# Side-chain replacements in a minibinder against an HPF/RaiA family protein

A surface that mixes charged side chains with small hydrophobic patches poses a chemical problem: a binder must displace water from it while compensating any charges it buries. The target here, an HPF/RaiA family ribosome-associated protein from Myxococcia, presented such a site, with an arginine-rich helix beside a β-strand. The binder was a helical miniprotein of 80 residues. All structures and changes in binding described here were predicted, and none was measured.

Target sequence: MKLTIRARRLELSPELRAQLQRRLDFALGRLATAIRAVDVTIVDTNGPRGGEDKQCRIQVRGPAINEIVIEHVGTDVLSTVSLAAERAGRAVARSLSRRRAFAPALAT

Starting binder: DSEELRRRIEELLARMREGMEEALAENNLLGIGRVYERYLAEAKAYFREYGAPPDIRDEYIDRFDEIFDRYMALFKRRNQ

The predicted pose of the binder on its target:
């Protein structure tokens, strides 16, 4: 599983980057054999009300899954990415469960 | 027990839908995210309190994710 974390319009301290990597590994690590690549993009954008909003996009690709895209928004980078990662893990698990329920000849 | 847990979770799902409707009406993307975070956290507390089996917990969490996905799709359609 290749994990890439990109940040736009914000800086990730080495400590925060390590925390994000641990959260993504925790959420997705048990599914690593089904996952080829995970691309995480974090953007700091101003909200309509002038607050700082963080947007997280997680794209998961693998040989046994259709492409999965998860988006989440929040004010805190760590919590936003953590929730997005948890949703991504559940989406991958659901995709794998559906694939096992079908005959292999009925590939997506 | 499992009936009490189900009742608590159904209440959270209903409240989450209401909060999502309010956030959507205000065109508030951050609000959609915050409502999801709040009610999922409350649901997780109930799963711990009642000792929910993993399969029951996962089934309930899927319903929270489905609601979130629906309101995100609606938000995107309004803001195309």
């Amino acid at each position: 599983m290749k994990l890439t974390i990109r940040a736009r319009r914000l800086e990730l301290s080495p400590e925060l980057r390590a925390q994000l990597q641990r959260r993504l590994d925790f959420a997705l690590g048990r599914l690593a054999t089904a996952i080829r690549a995970v691309d995480v993009t974090i953007v700091d954008t101003n909200g309509p009300r002038g607050g700082e909003d963080k947007q997280c996009r997680i794209q998961v690709r693998g040989p046994a899954i259709n492409e999965i895209v998860i988006e989440h928004v929040g004010t805190d980078v760590l919590s936003t990415v953590s929730l997005a990662a948890e949703r991504a893990g559940r989406a991958v698990a659901r995709s794998l469960s559906r694939r096992r329920a079908f005959a292999p000849a009925l590939a997506t | 027990d499992s009936e009490e847990l189900r009742r608590r979770i159904e209440e959270l799902l209903a409240r989450m839908r209401e909060g999502m409707e309010e956030a959507l009406a205000e065109n508030n993307l951050l609000g959609i995210g915050r409502v999801y975070e709040r009610y999922l956290a409350e649901a997780k507390a109930y799963f711990r309190e009642y000792g929910a089996p993993p399969d029951i917990r996962d089934e309930y969490i899927d319903r929270f994710d489905e609601i979130f996905d629906r309101y995100m799709a609606l938000f995107k359609r309004r803001n195309q």

Each mutant was made from the template, meaning the best design up to that point. Replacements always refer to the binder.

## Helix 2 and the target strand

L29P gave a predicted loss. Leucine in binder helix 2 had rested against target V73, which proline only grazed. Proline also lacks a backbone amide hydrogen, so both poorer packing and a disturbed helix may have contributed.

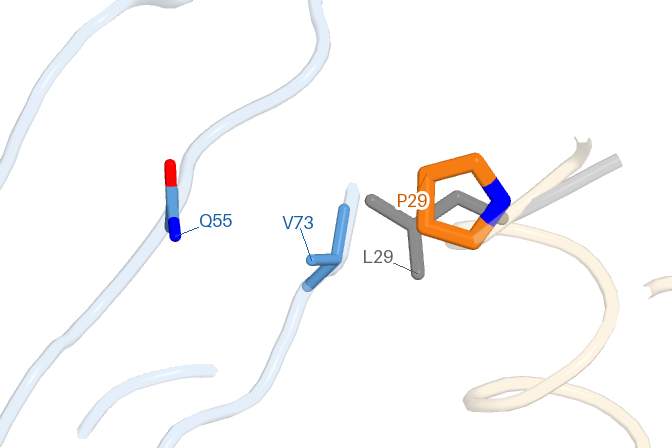
L29P is shown near target Q55 and V73, with the old side chain in gray, the new one in orange and target residues in blue. Dashes in these pictures mark polar contacts in a single prediction; the text follows the consensus of the predictions, so the two can differ.

With Y36E, computed binding went down. The helix 2 tyrosine had lain against target H72 and R87 and formed a hydrogen bond with R90, whereas the mutant could not be placed reliably. A negative charge near these arginines was apparently no substitute for an aromatic ring.

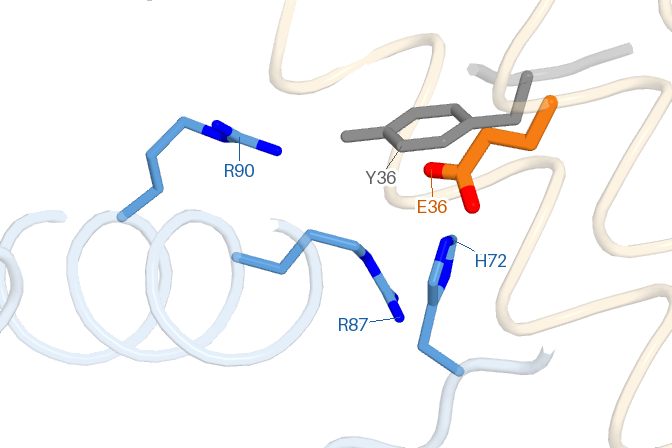
Y36E is shown with target H72, R87 and R90.

## Contacts along helices 2 and 3

K76Y, in helix 3, lowered computed binding. Lysine had formed a salt bridge with target E71; tyrosine lay against that residue and hydrogen-bonded to it and to target Q55. These neutral contacts seemed to be worth less than the charge pair.

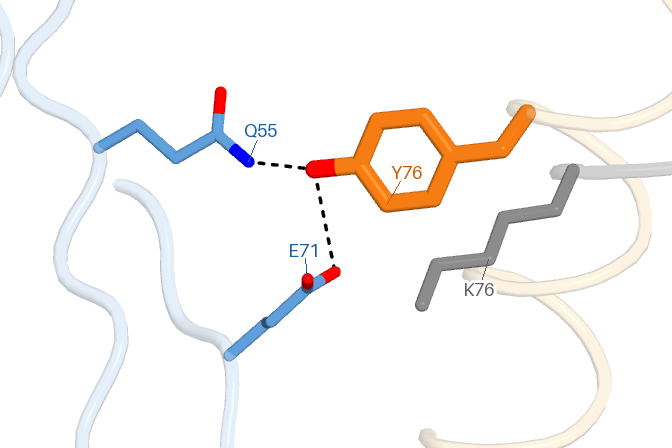
K76Y is shown with target Q55 and E71.

The double mutant L30A/I61D produced a predicted loss. Binder L30 had covered target D53, V73, G74 and T75, while alanine merely brushed D53 and V73. In helix 3, aspartate kept the isoleucine's contact with target R90 and added a salt bridge. Elsewhere, binder Y36 reached target L83, and binder E37 lost its hydrogen bond to target H72. Reduced packing at position 30 was a plausible cause, although the replacements were not separated.

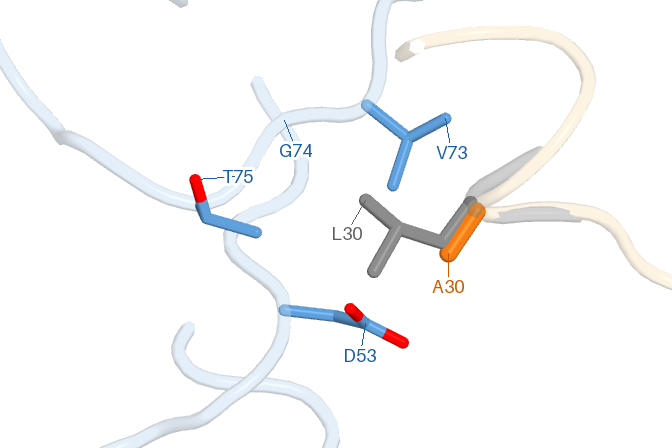
L30A is shown with target D53, V73, G74 and T75.

M72F brought a predicted gain and became the template. The helix 3 methionine had made no persistent contact, but phenylalanine settled against target E71. A rigid ring may have covered the aliphatic part of this strand residue better than a flexible chain could.

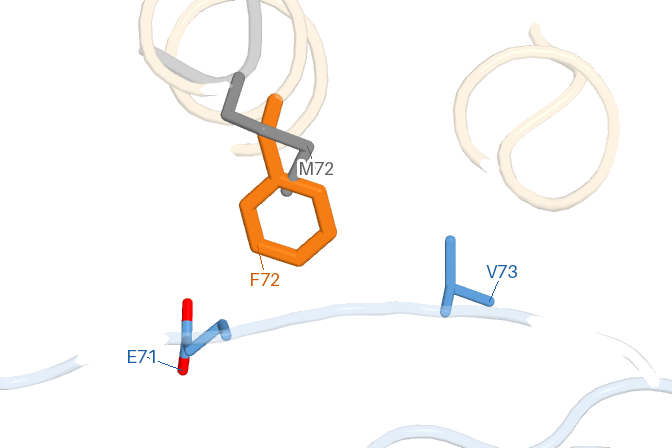
M72F is shown with target E71 and V73.

For D65H/F72Y, computed binding went down sharply. Binder D65, in helix 3, had touched target R87 and formed a salt bridge with R90, while binder F72 had rested on target E71. The mutant had no dependable binding geometry. Either removing the carboxylate or adding a hydroxyl to the ring could have been responsible.

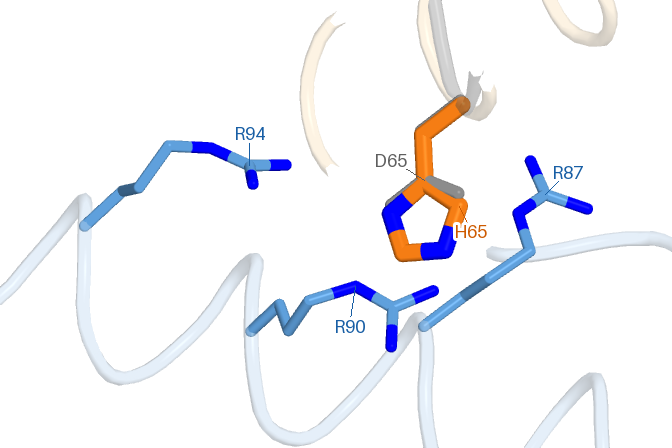
D65H is shown with target R87, R90 and R94, with the mutant superimposed on the template's pose.

E37A/F68Y left computed binding about the same, and the template was kept. In helix 2, alanine gave up the glutamate's hydrogen bond to target H72 and most of its contact with L83. In helix 3, tyrosine preserved the phenylalanine's packing against target H72 and R87, adding hydrogen bonds to H72 and the V73 backbone. The two effects may have cancelled.

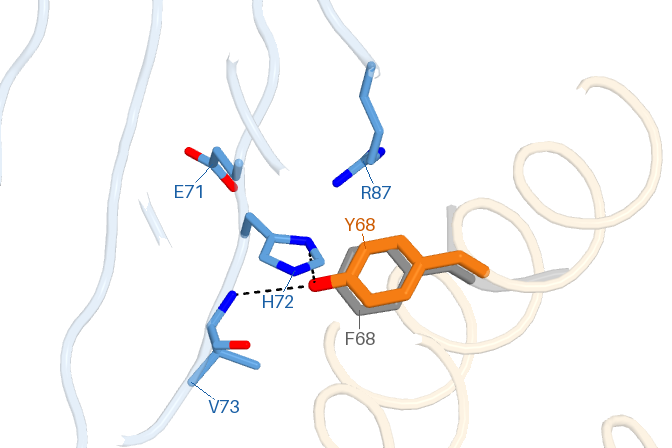
F68Y is shown with target E71, H72, V73 and R87.

E37N/D65N caused a large predicted loss. Binder E37 had engaged target H72 and L83, and binder D65 had engaged target R87 and R90; with both neutralized, no reliable complex emerged. Asparagine resembles aspartate in size but cannot form a salt bridge, suggesting a need for charge at position 65, though E37N may have shared the blame.

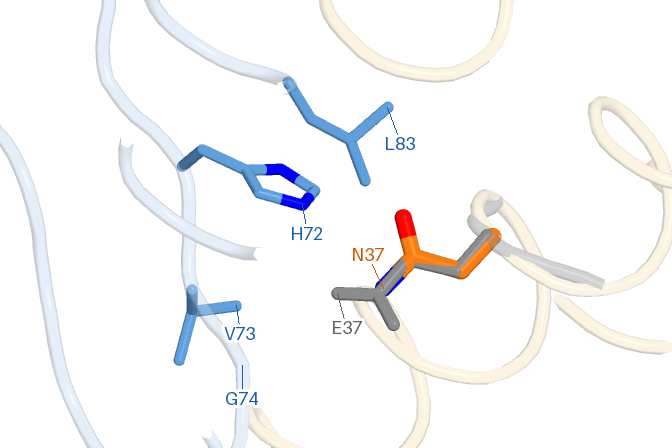
E37N is shown with target H72, V73, G74 and L83, with the mutant overlaid on the template's pose.

L30V made little difference to computed binding and was not adopted. Valine retained the leucine's contacts with target D53 and T75 but not G74, and the hydrogen bond from binder E37 to target H72 disappeared. A somewhat smaller hydrophobic side chain appeared sufficient beside these loop residues.

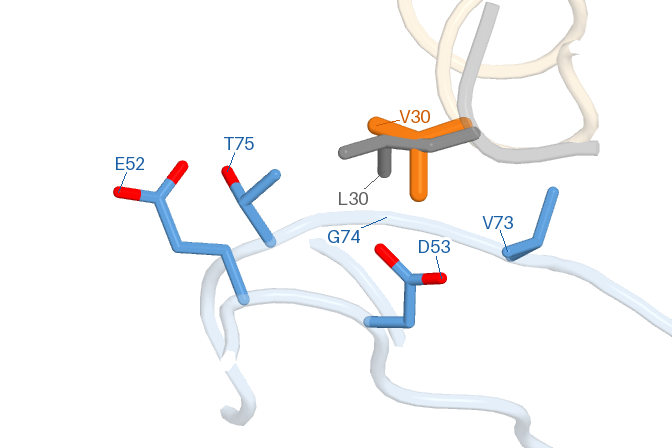
L30V is shown with target E52, D53, V73, G74 and T75.

Computed binding went up with L29I/F68L, and both replacements were carried forward. Isoleucine lay against target V73, as leucine had. At position 68, leucine kept the contact with target R87 but gave up H72. Binder F72 now met target H72, and binder L30 met target V73. The smaller residue at 68 may have let its neighbours fit the strand more closely, but neither replacement could be credited alone.

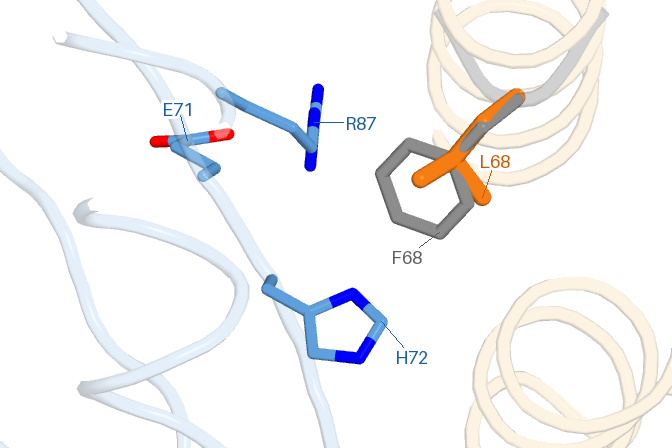
F68L is shown with target E71, H72 and R87.

L30I/E37S led to a predicted loss. Isoleucine touched the same target residues as leucine, whereas serine lost the glutamate's hydrogen bond to target H72 and scarcely reached L83. Binder D65 exchanged its contact with target R87 for a salt bridge to R94, and binder F72 drew away from target V73. Since an even smaller residue at 37 had been tolerated alongside F68Y, the cost of shortening it may have depended on its neighbours; a cost from L30I also remained possible.

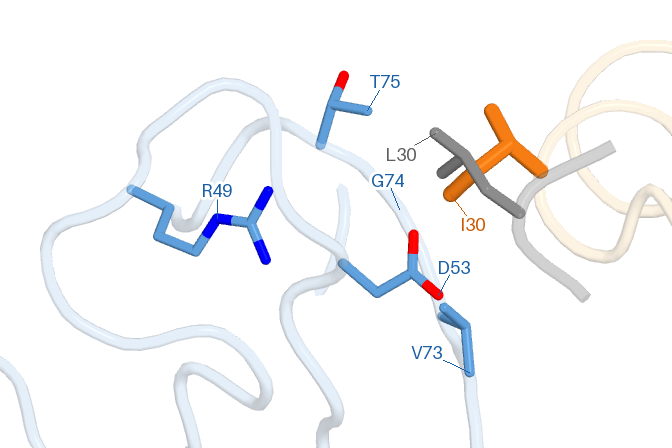
L30I is shown with target R49, D53, V73, G74 and T75.

## The target's arginine-rich helix

D65T resulted in a large predicted loss. Aspartate had contacted target R87 and paired with R90, while the threonine mutant could not be positioned with confidence. This single replacement isolated the importance of position 65. Threonine is a poor helix former, but loss of negative charge was the simplest explanation that also fitted the histidine and asparagine mutants.

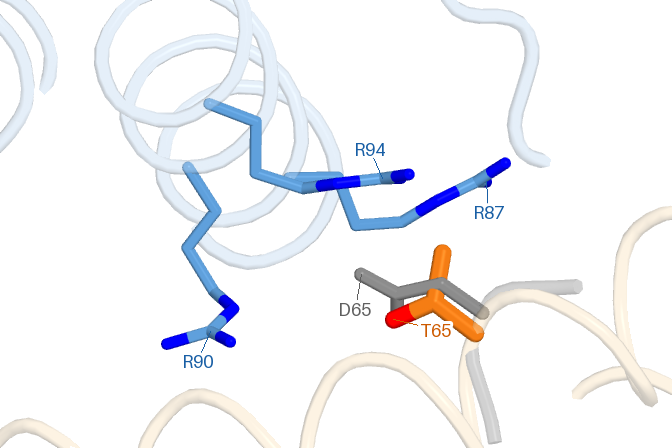
D65T is shown with target R87, R90 and R94.

Y36W raised computed binding and entered the template. Tryptophan kept the contacts with target H72 and R87 and extended to L83, giving up the tyrosine's hydrogen bond to R90. Also lost were binder E37's hydrogen bond to target H72, binder K44's salt bridge to target E86 and binder D65's contact with target R87. Together with Y36E, this suggested that a broad aromatic surface mattered more here than polar bonding.

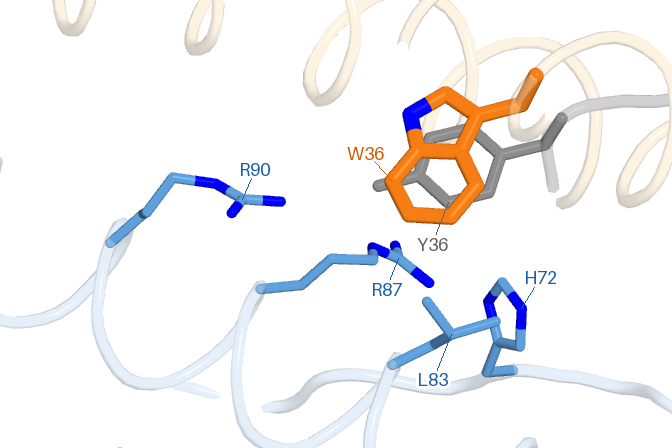
Y36W is shown with target H72, L83, R87 and R90.

## The target's C-terminal segment

E10L/G33A yielded a predicted gain and became the template. Neither original residue had made a lasting contact. Leucine in helix 1 now met target L106, and alanine in helix 2 lightly touched target H72 and V73. The binder shifted on the target, bringing binder F72 against target V73. New hydrophobic contact and alanine's greater helix propensity were both plausible contributors, but were not tested separately.

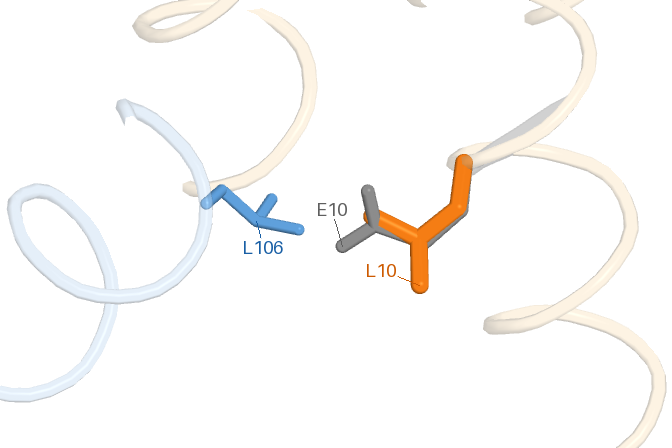
E10L is shown with target L106, with the earlier binder superimposed on the new pose.

With D55E/E59G, computed binding was essentially unchanged, and neither replacement was kept. In helix 3, position 55 had no stable target contact with either acid, and glycine removed the contact between binder E59 and target F102. That contact seemed to contribute little.

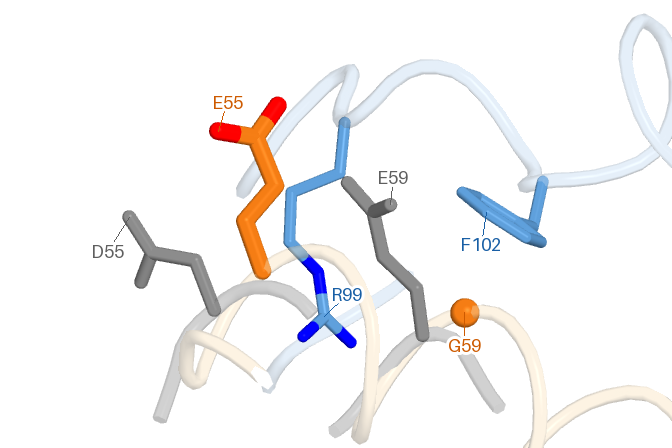
D55E/E59G is shown with target R99 and F102.

E59A gave neither a predicted gain nor a loss, leaving the template in place. Alanine also lost the contact with target F102, and binder K44 came close to the similarly charged target R90. The result supported the inference that the glutamate was dispensable.

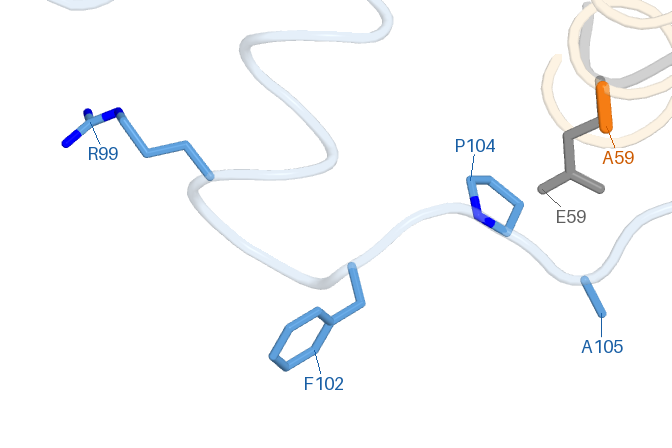
E59A is shown with target R99, F102, P104 and A105.

R63K/D65F sent computed binding far down. In helix 3, R63 had rested against target A107 and D65 had paired with target R90; no trustworthy arrangement was found for the mutant. Lysine preserved the charge at 63, whereas phenylalanine put a bulky, neutral ring at 65. Given D65T, the latter was the likelier cause.

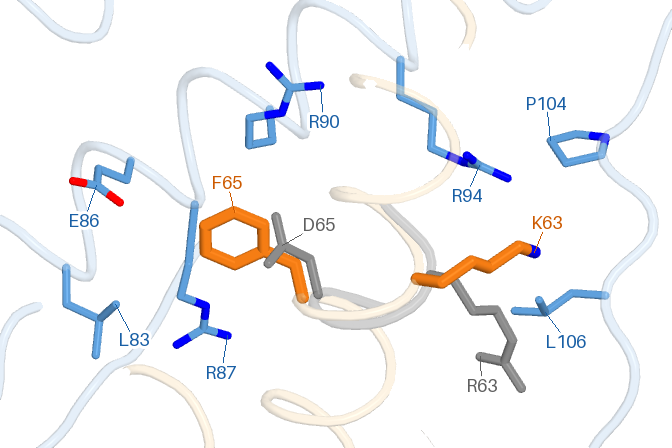
R63K/D65F is shown with target residues including R87, R90, R94 and L106, with the mutant overlaid on the template's pose.

E59Y left computed binding roughly level and was not retained. Unlike glutamate, tyrosine made no persistent contact with target F102, and the binder shifted position. As with glycine and alanine, the identity of residue 59 appeared to matter little.

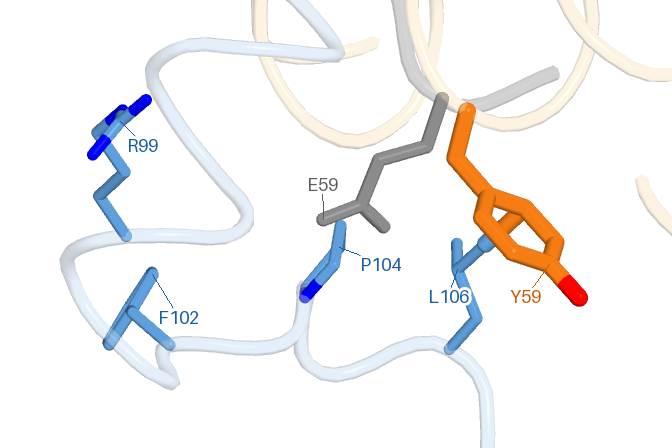
E59Y is shown with target R99, F102, P104 and L106.

## The interface as a whole

The best design carried E10L/L29I/G33A/Y36W/F68L/M72F. It showed a large predicted gain over the starting binder, and its interface was modelled with confidence.

Final binder: DSEELRRRILELLARMREGMEEALAENNILGIARVWERYLAEAKAYFREYGAPPDIRDEYIDRFDEILDRYFALFKRRNQ

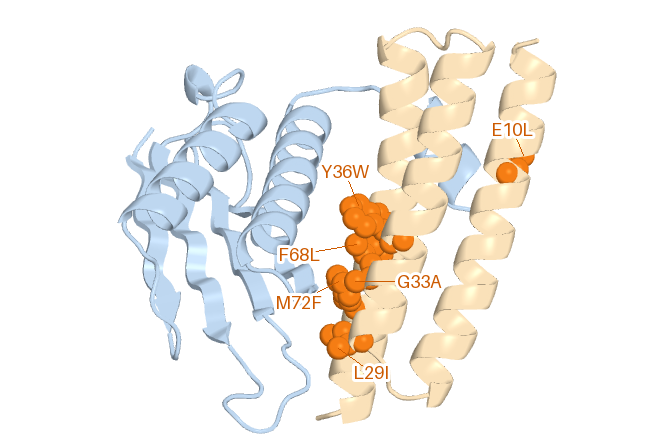
The final complex is shown with the target in pale blue, the binder in pale orange and side chains that differ from the start as orange spheres.

The predictions favored hydrophobic packing bordered by complementary charges. The clearest individual gains came from binder W36, spanning target H72, L83 and R87, and binder F72, lying along target E71 to V73. Aliphatic side chains suited binder positions 29 and 30 by the strand and loops, 68 against target R87 and 10 against target L106, although I29 and L68 were supported only as a pair, as were L10 and A33.

Among the charges, the predictions favored aspartate at binder position 65 opposite target R90 and lysine at 76 opposite target E71. Binder D62 and D69 paired with target R94 and R87, respectively, but were never varied. Position 59 tolerated very different side chains.

The main change to avoid was replacing D65, since every mutant lacking it showed a large predicted loss. The predictions also disfavored proline at 29, glutamate at 36 and tyrosine at 76 and, less certainly, very short side chains at 30 or 37.